Substitutions in a nanobody designed against YoeB

The target was the bacterial putative mRNA interferase YoeB.

Target sequence: MYPIHLSKKAVKDIASLRKENPKYAAKLWDLILDIFKHPFTGIGEPEALKGDLRGWWSRRITQKHRLVYRIKNEVLEIASCYGHYGDK

Starting nanobody, numbered sequentially along the chain: QVQLVESGGGSVQPGGSLRLSCVVSGYTDSILLVGWFRQVPGKGLEWVSGIIRVFDITYYADSVKGRFTISQDNAKNTVYLQMNSLKPEDTAMYYCAAGRGISFGRENYDYWGKGTQVTVSS

Computed backbone of the complex, before any changes:
């Protein structure tokens, strides 16, 4: 459906998720597939981000890991998927 | 530029095995999908197997499931197709392809190798 663009950070983050627990990478894949069905609703508690991340969205992978993404020009851009974007 | 070079083709008797290699040079972080296609002369291109590179998720056509295994070595930028229990019907030119999508239709592959011949005959 959409092409996917992974940032350099996102590539490293996927490797980190797989190393920590393969189920986390599997969950990320489920989120990506759900985004293709409905980009801004669905599993993982989709949330529009604020401030410096305005225009980006998040979905929950785990309690501590979030997928940060956007749809731009019919491309799914993934910025990061390891850790939490709003640390604090 | 992204280039793909296949190797490992050859002739084998039914029931035999071959391992194909696809070396990808010029890799970009946007290349998610690597797959194998095959073509019998006079017939259309058939998807065989694919791998979603960064997730290490693999898929197979029903005709090869259980007999073929796709794998990768990212340190060597190489994707492999282990072909076991080969049948005369597996005789074809095998092509490696790479793309940015996650679906396995031919249109989602931007880069193609020149192919390696596999011949299965007694």
């Amino acid at each position: 459906m959409y092409p996917i663009h992974l940032s350099k950070k996102a590539v490293k983050d996927i490797a980190s998720l797989r190393k920590e627990n393969p189920k986390y990478a599997a969950k990320l894949w489920d989120l990506i597939l759900d985004i293709f069905k409905h980009p801004f609703t669905g599993i993982g508690e989709p949330e529009a981000l604020k401030g410096d991340l305005r225009g980006w969205w998040s979905r929950r992978i785990t309690q501590k890991h979030r997928l940060v993404y956007r749809i731009k020009n019919e491309v799914l851009e993934i910025a990061s998927c390891y850790g939490h974007y709003g640390d604090k | 530029q992204v280039q793909l070079v296949e190797s490992g083709g050859g002739s084998v008797q039914p029931g035999g095995s071959l391992r194909l290699s696809c070396v990808v040079s010029g890799y970009t972080d946007s290349i998610l999908l690597v797959g194998w296609f095959r073509q019998v002369p006079g017939k259309g291109l058939e998807w065989v197997s694919g791998i979603i590179r960064v997730f290490d998720i693999t898929y197979y056509a029903d005709s090869v499931k259980g007999r073929f295994t796709i794998s990768q070595d990212n340190a060597k930028n190489t994707v492999y197709l282990q072909m076991n229990s080969l049948k005369p019907e597996d005789t074809a030119m095998y092509y490696c392809a790479a793309g940015r999508g996650i679906s396995f239709g031919r249109e989602n592959y931007d880069y193609w190798g020149k192919g390696t011949q596999v011949t299965v005959s007694s």

The structures and binding outcomes described here are all predictions, with no affinity measurements behind them.

The first variant combined p.Leu32Ile in the binder's CDR1 with p.Val54Ala and p.Phe55Val in CDR2, and it ranked worse than the starting design. Both CDR2 substitutions reduced hydrophobic bulk, but neither design could be placed reliably on the target, so contacts could not explain the difference.

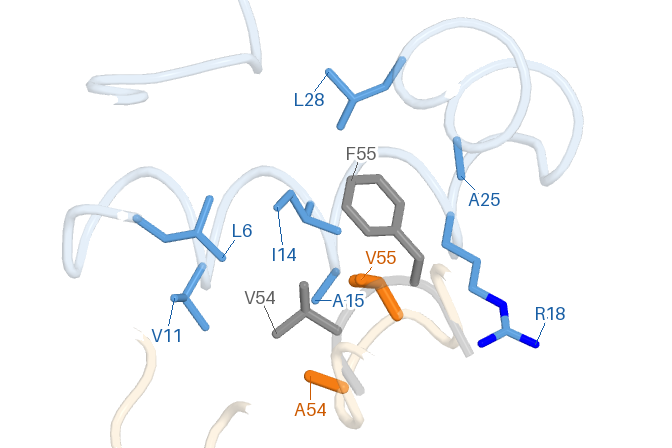
Binder substitutions p.Phe55Val and p.Val54Ala with target Val11, Ile14, Arg18 and Leu28, showing old side chains in gray, new ones in orange and target residues in blue. These views use one predicted model apiece and draw its polar contacts as dashes; the discussion ignores those that don't recur across predictions.

With p.Ser30Asn in CDR1 and p.Ile57Val in CDR2, the ranking was essentially unchanged. The substitutions kept one site polar and the other aliphatic. The binding arrangement remained uncertain, and the starting design was retained.

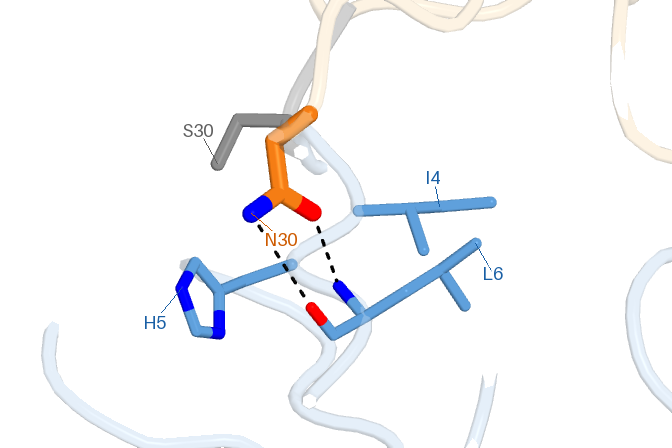
Binder substitution p.Ser30Asn with target Ile4, His5 and Leu6.

The variant carrying p.Val54Leu in CDR2 and p.Arg100Lys in CDR3 ranked better and became the best design so far. A defined interface emerged, in which binder Leu54 lay against Val11 and Ile14 on a target helix and hydrogen-bonded through its backbone to target Arg18. Binder Lys100 only grazed target Ile4. An aliphatic side chain plausibly suited the nonpolar patch on the helix, although the effects of the two substitutions were not separated.

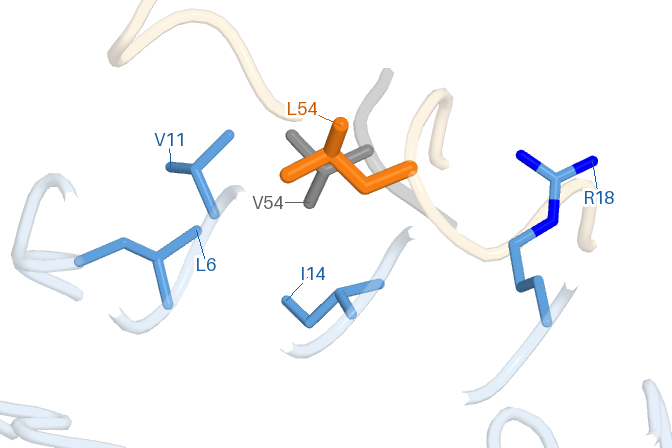
Binder substitution p.Val54Leu with target Leu6, Val11, Ile14 and Arg18.

Introducing p.Leu32Arg together with the reversion p.Leu54Val gave a large predicted loss. Binder Leu32 had rested on the target strand at Ile4 and Leu6, and Leu54 on the helix. The variant added a charge at the first site and shortened the second side chain, but it had no dependable placement to show which change mattered.

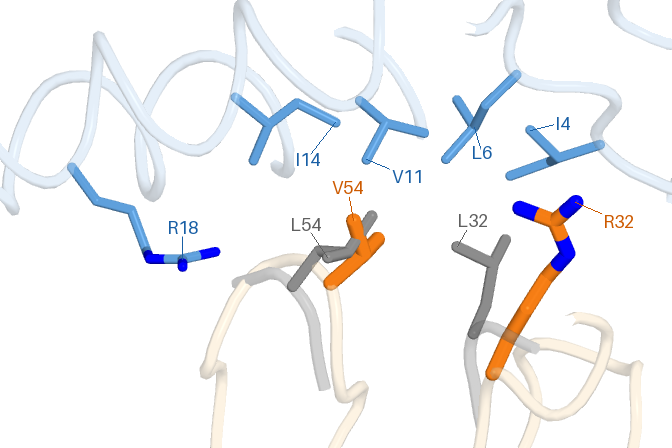
Binder substitutions p.Leu54Val and p.Leu32Arg with target Ile4, Leu6, Val11 and Ile14.

A variant with p.Leu32Val, p.Ile52Leu and p.Leu54Gln was expected to be a weaker binder than the best design so far. Binder Ile52 had contacted target Trp29, so all three substitutions fell at hydrophobic contacts. Polar glutamine may have been a poor partner for target Val11 and Ile14, though the new interface was too uncertain to confirm this.

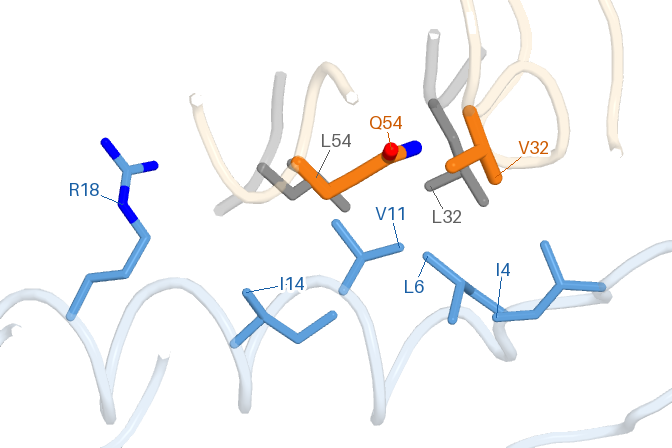
Binder substitutions p.Leu54Gln and p.Leu32Val with target Ile4, Leu6, Val11 and Ile14.

The combination of p.Leu54Ser, p.Tyr59Pro and p.Ile102Thr ranked far worse, and its position on the target was unresolved. In the binder's CDR3, Ile102 had contacted target Met1, Ile4, Trp29 and Phe36, while Tyr59 in CDR2 had hydrogen-bonded to target Trp29. Serine and threonine put hydroxyl groups at formerly nonpolar contacts, and proline removed the tyrosine side chain while constraining the backbone. Any of these could have contributed.

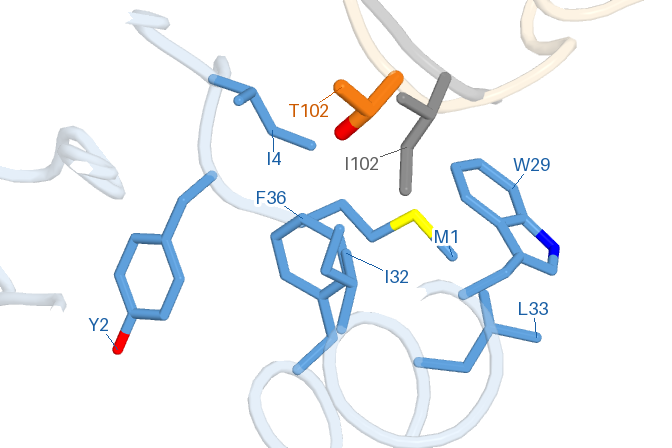
Binder substitution p.Ile102Thr, overlaid on the earlier design's pose, with target Met1, Ile4, Trp29 and Phe36.

Pairing p.Leu32Ser with p.Asn108Tyr produced a predicted loss. Binder Asn108, in CDR3, had made no persistent contact, whereas Leu32 had covered target Ile4 and Leu6. Serine was probably too small to provide that cover, but no reliable model of the complex was obtained.

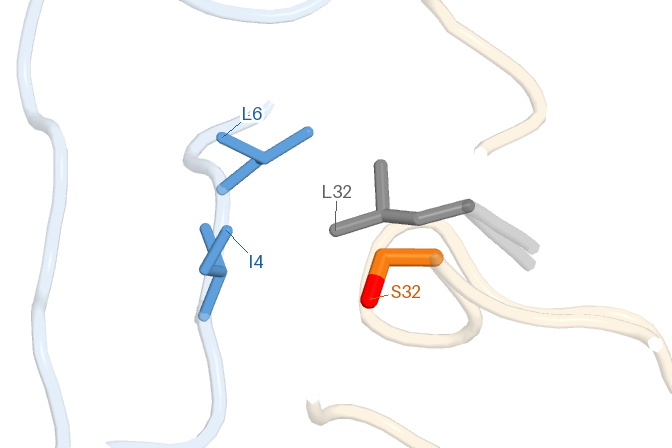
Binder substitution p.Leu32Ser with target Ile4 and Leu6.

Three adjacent CDR2 substitutions, p.Arg53His, p.Leu54Arg and p.Phe55Leu, were expected to give a much weaker binder. Binder Phe55 had sat among target Ile14, Ala25, Leu28, Trp29 and Ile32, while Arg53 had only brushed target Arg18. The variant lacked a well-defined binding arrangement. Possible causes were removal of the aromatic ring from that hydrophobic site and the positive charge at binder position 54, near target Arg18.

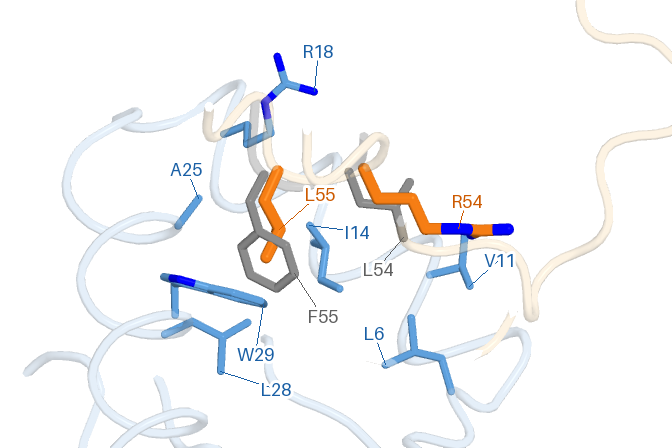
Binder substitutions p.Phe55Leu and p.Leu54Arg, overlaid on the earlier design's pose, with target Ile14, Arg18, Leu28 and Trp29.

The variant containing p.Leu32Met, p.Ile52Gly and p.Ile102Val ranked far worse. Glycine eliminated a binder side chain that had met target Trp29, and valine shortened another that had reached the same residue. Less burial of the tryptophan was a reasonable explanation, although the new contacts could not be established.

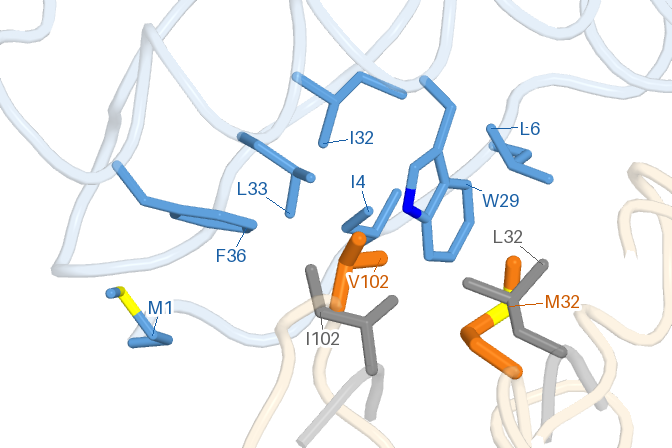
Binder substitutions p.Ile102Val and p.Leu32Met with target Ile4, Leu6, Trp29 and Phe36.

Together, p.Leu54Val, p.Gly101Leu and p.Asn108Tyr gave a predicted gain, and all three were carried forward. The binder shifted on the target, and two previously unengaged CDR3 positions joined the interface: Leu101 met target Pro3 and His5, and Tyr108 met target Pro3. Binder Ile102 gained a backbone-to-backbone hydrogen bond with target Ile4 and a contact with target Leu6, while binder Ser103 also reached target Pro3.

Binder Val54 kept the contact with target Ile14 and the hydrogen bond to Arg18 but no longer reached Val11. Binder Leu32, Phe55 and Ile102 parted from target Ile4, Ala25 and Met1, respectively. Closer pairing of CDR3 with the target's N-terminal strand appeared to outweigh these losses. Both p.Leu54Val and p.Asn108Tyr had occurred in variants that ranked worse, suggesting that the accompanying substitutions mattered.

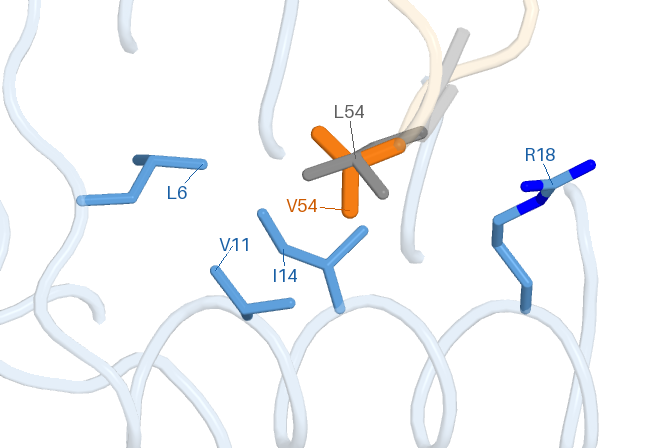
Binder substitution p.Leu54Val with target Leu6, Val11, Ile14 and Arg18.

In CDR2, p.Ile52Met, p.Phe55Glu and p.Asp56Trp led to a large predicted loss against the new best design so far. Binder Met52 gave up target Trp29 for a marginal contact with Leu6, and binder Glu55 left the hydrophobic site, making only a backbone hydrogen bond to target Arg18. Whereas binder Asp56 had skimmed that arginine, Trp56 occupied the vacated site and hydrogen-bonded to the backbone of target Ala25. Supplying a ring from the neighboring position evidently did not compensate for the other changes.

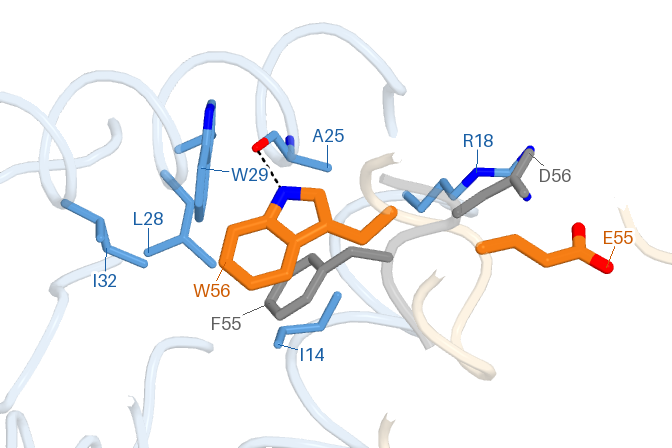
Binder substitutions p.Phe55Glu and p.Asp56Trp, with the old binder overlaid on the new pose, beside target Ile14, Arg18, Ala25 and Trp29.

The pair p.Ile57Phe and p.Tyr59Lys ranked far worse. Binder Phe57 still lay against target Trp29, as isoleucine had, but Lys59 lost the tyrosine's light contact with it, and binder Phe104 separated from target Met1. These modest differences did not readily explain the size of the effect.

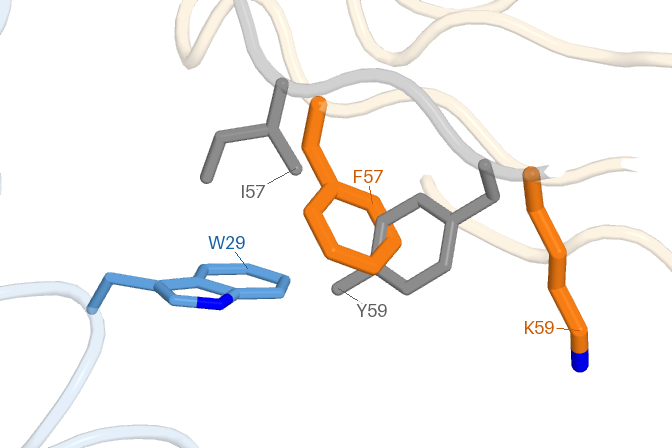
Binder substitutions p.Ile57Phe and p.Tyr59Lys with target Trp29.

With p.Arg53Glu and p.Ile102Phe, the nanobody was expected to be a much weaker binder. Binder position 53 stayed in marginal contact with target Arg18 despite the charge reversal. Binder Phe102 contacted target Met1 and Trp29 in place of Ile4 and Leu6, and the backbone hydrogen bond to Ile4 disappeared, as did the contact of binder Phe104 with target Met1. The bulkier ring may have been incompatible with close pairing along the strand.

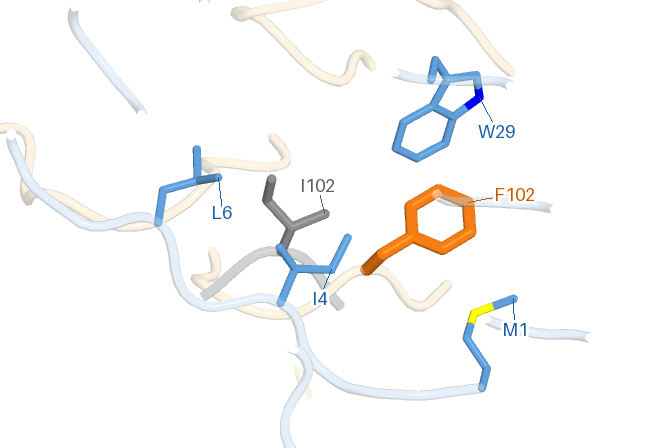
Binder substitution p.Ile102Phe with target Met1, Ile4, Leu6 and Trp29.

Combining p.Ile52Asn, p.Phe55Asn and p.Ile102Val resulted in a large predicted loss, with no trustworthy placement of the binder. Polar amides replaced two side chains that had met target Trp29, and the residue against target Ile4 and Leu6 was shortened. Burying amides without hydrogen-bond partners is costly, which may account for part of the result.

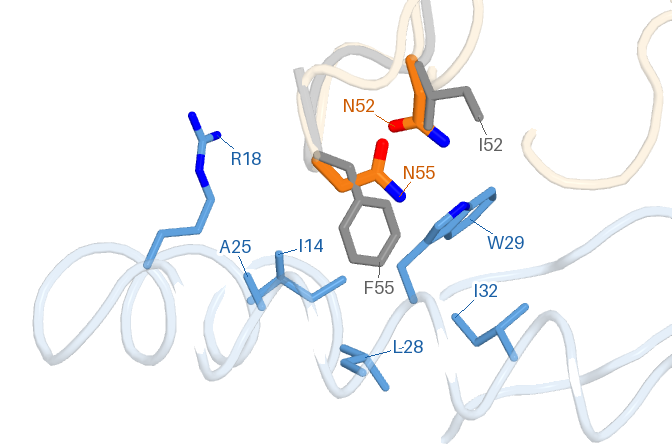
Binder substitutions p.Phe55Asn and p.Ile52Asn, overlaid on the earlier design's pose, with target Ile14, Leu28, Trp29 and Ile32.

The CDR3 variant with p.Gly105Ala, p.Arg106Ile and p.Glu107Arg ranked better and became the best design so far. None of these positions contacted the target consistently before or after substitution. An indirect effect on loop shape or charge was possible, but the contacts offered no explanation.

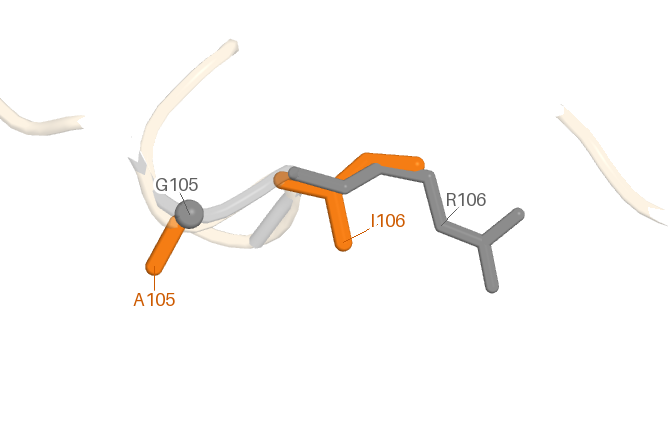
Binder substitutions p.Gly105Ala and p.Arg106Ile, with no target residue near enough to draw.

Adding p.Leu32Arg and p.Tyr109Phe was expected to yield a stronger binder, and both substitutions were retained. Binder Arg32 preserved leucine's contact with target Leu6, hydrogen-bonded to that residue's backbone and reached target Val11, which binder Val54 now also touched. Binder position 109 stayed out of the interface. Arginine's long aliphatic stem and hydrogen-bonding tip may have suited the strand edge. Its earlier presence in a variant that ranked far worse suggested that any benefit depended on context, perhaps the remodeled CDR3.

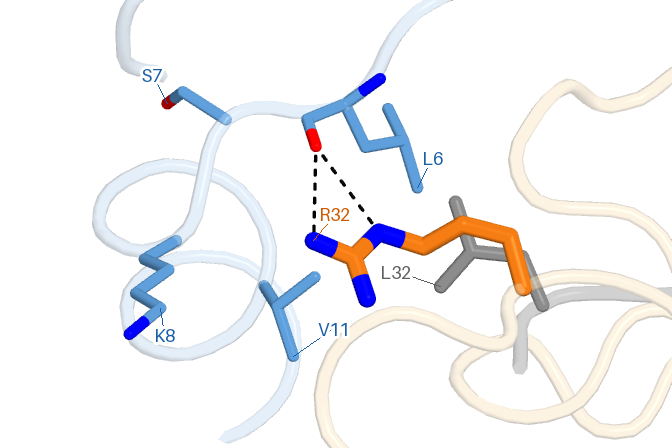
Binder substitution p.Leu32Arg with target Leu6, Ser7, Lys8 and Val11.

The variant with p.Arg32Asp and p.Ser103Met ranked far worse. Binder Asp32 retained none of arginine's interactions with target Leu6 and Val11, consistent with its short, acidic side chain. Binder Met103 contacted target Met1, whereas serine had contacted Pro3, so either substitution could have been responsible.

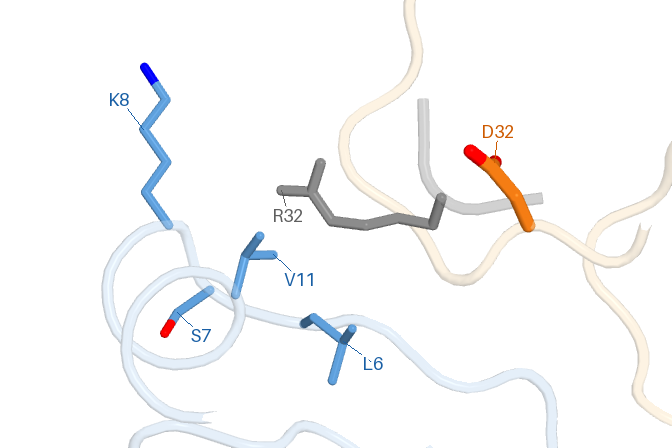
Binder substitution p.Arg32Asp with target Leu6, Ser7, Lys8 and Val11.

In CDR1, p.Thr28Val and p.Leu33Ser left the ranking about level and were not adopted. Neither position engaged the target in either design. Elsewhere, binder Arg32 lost its hydrogen bond and its contacts with target Leu6 and Val11, while binder Leu101 gained a contact with target Ile4. These changes may have offset each other, or the arginine's contacts may have been dispensable.

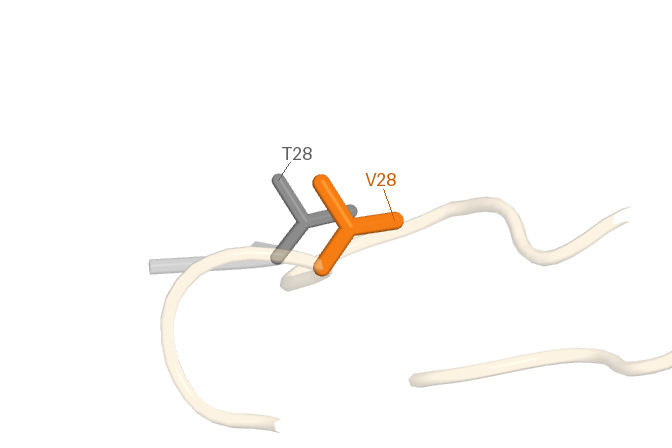
Binder substitution p.Thr28Val, with no target residue near enough to draw.

The best design overall ranked far better than the start and had a confidently predicted interface. It carried p.Leu32Arg, p.Arg100Lys, p.Gly101Leu, p.Gly105Ala, p.Arg106Ile, p.Glu107Arg, p.Asn108Tyr and p.Tyr109Phe, with position 54 restored to valine.

Final sequence: QVQLVESGGGSVQPGGSLRLSCVVSGYTDSIRLVGWFRQVPGKGLEWVSGIIRVFDITYYADSVKGRFTISQDNAKNTVYLQMNSLKPEDTAMYYCAAGKLISFAIRYFDYWGKGTQVTVSS

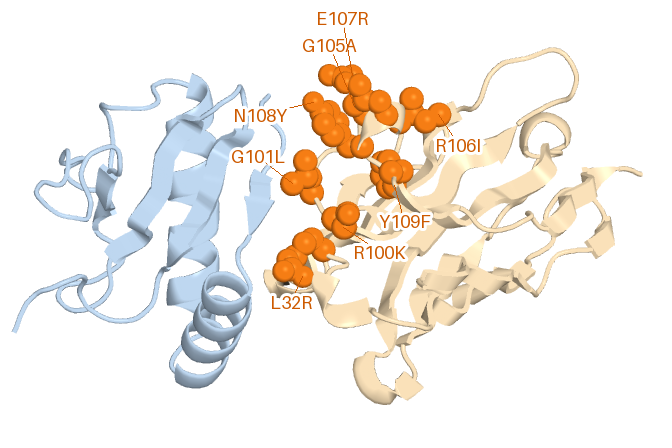
The whole final complex, with the target in pale blue, the binder in pale orange and side chains that differ from the start as orange spheres.

The predictions favored a binder that covered both the target's hydrophobic helical surface and its N-terminal strand. On the helices, they favored an aromatic residue at binder position 55 against target Ile14, Leu28 and Trp29, and valine or leucine at position 54, with a backbone hydrogen bond to target Arg18. Aliphatic Ile52 and Ile57 and hydrogen-bonding Tyr59 of the binder surrounded target Trp29. Along the strand, the preferred arrangement paired binder Ile102 with target Ile4 and Leu6, and gathered nonpolar Leu101, small Ser103 and aromatic Tyr108 of the binder around target Pro3. In that setting, a long hydrogen-bond donor, arginine, suited binder position 32.

The predictions disfavored variants with polar or charged residues at binder positions 54 and 55, glycine or asparagine at 52, serine or aspartate at 32, or a replacement for Tyr59 or Ile102. Because every variant carried several substitutions, these preferences were inferred from combinations.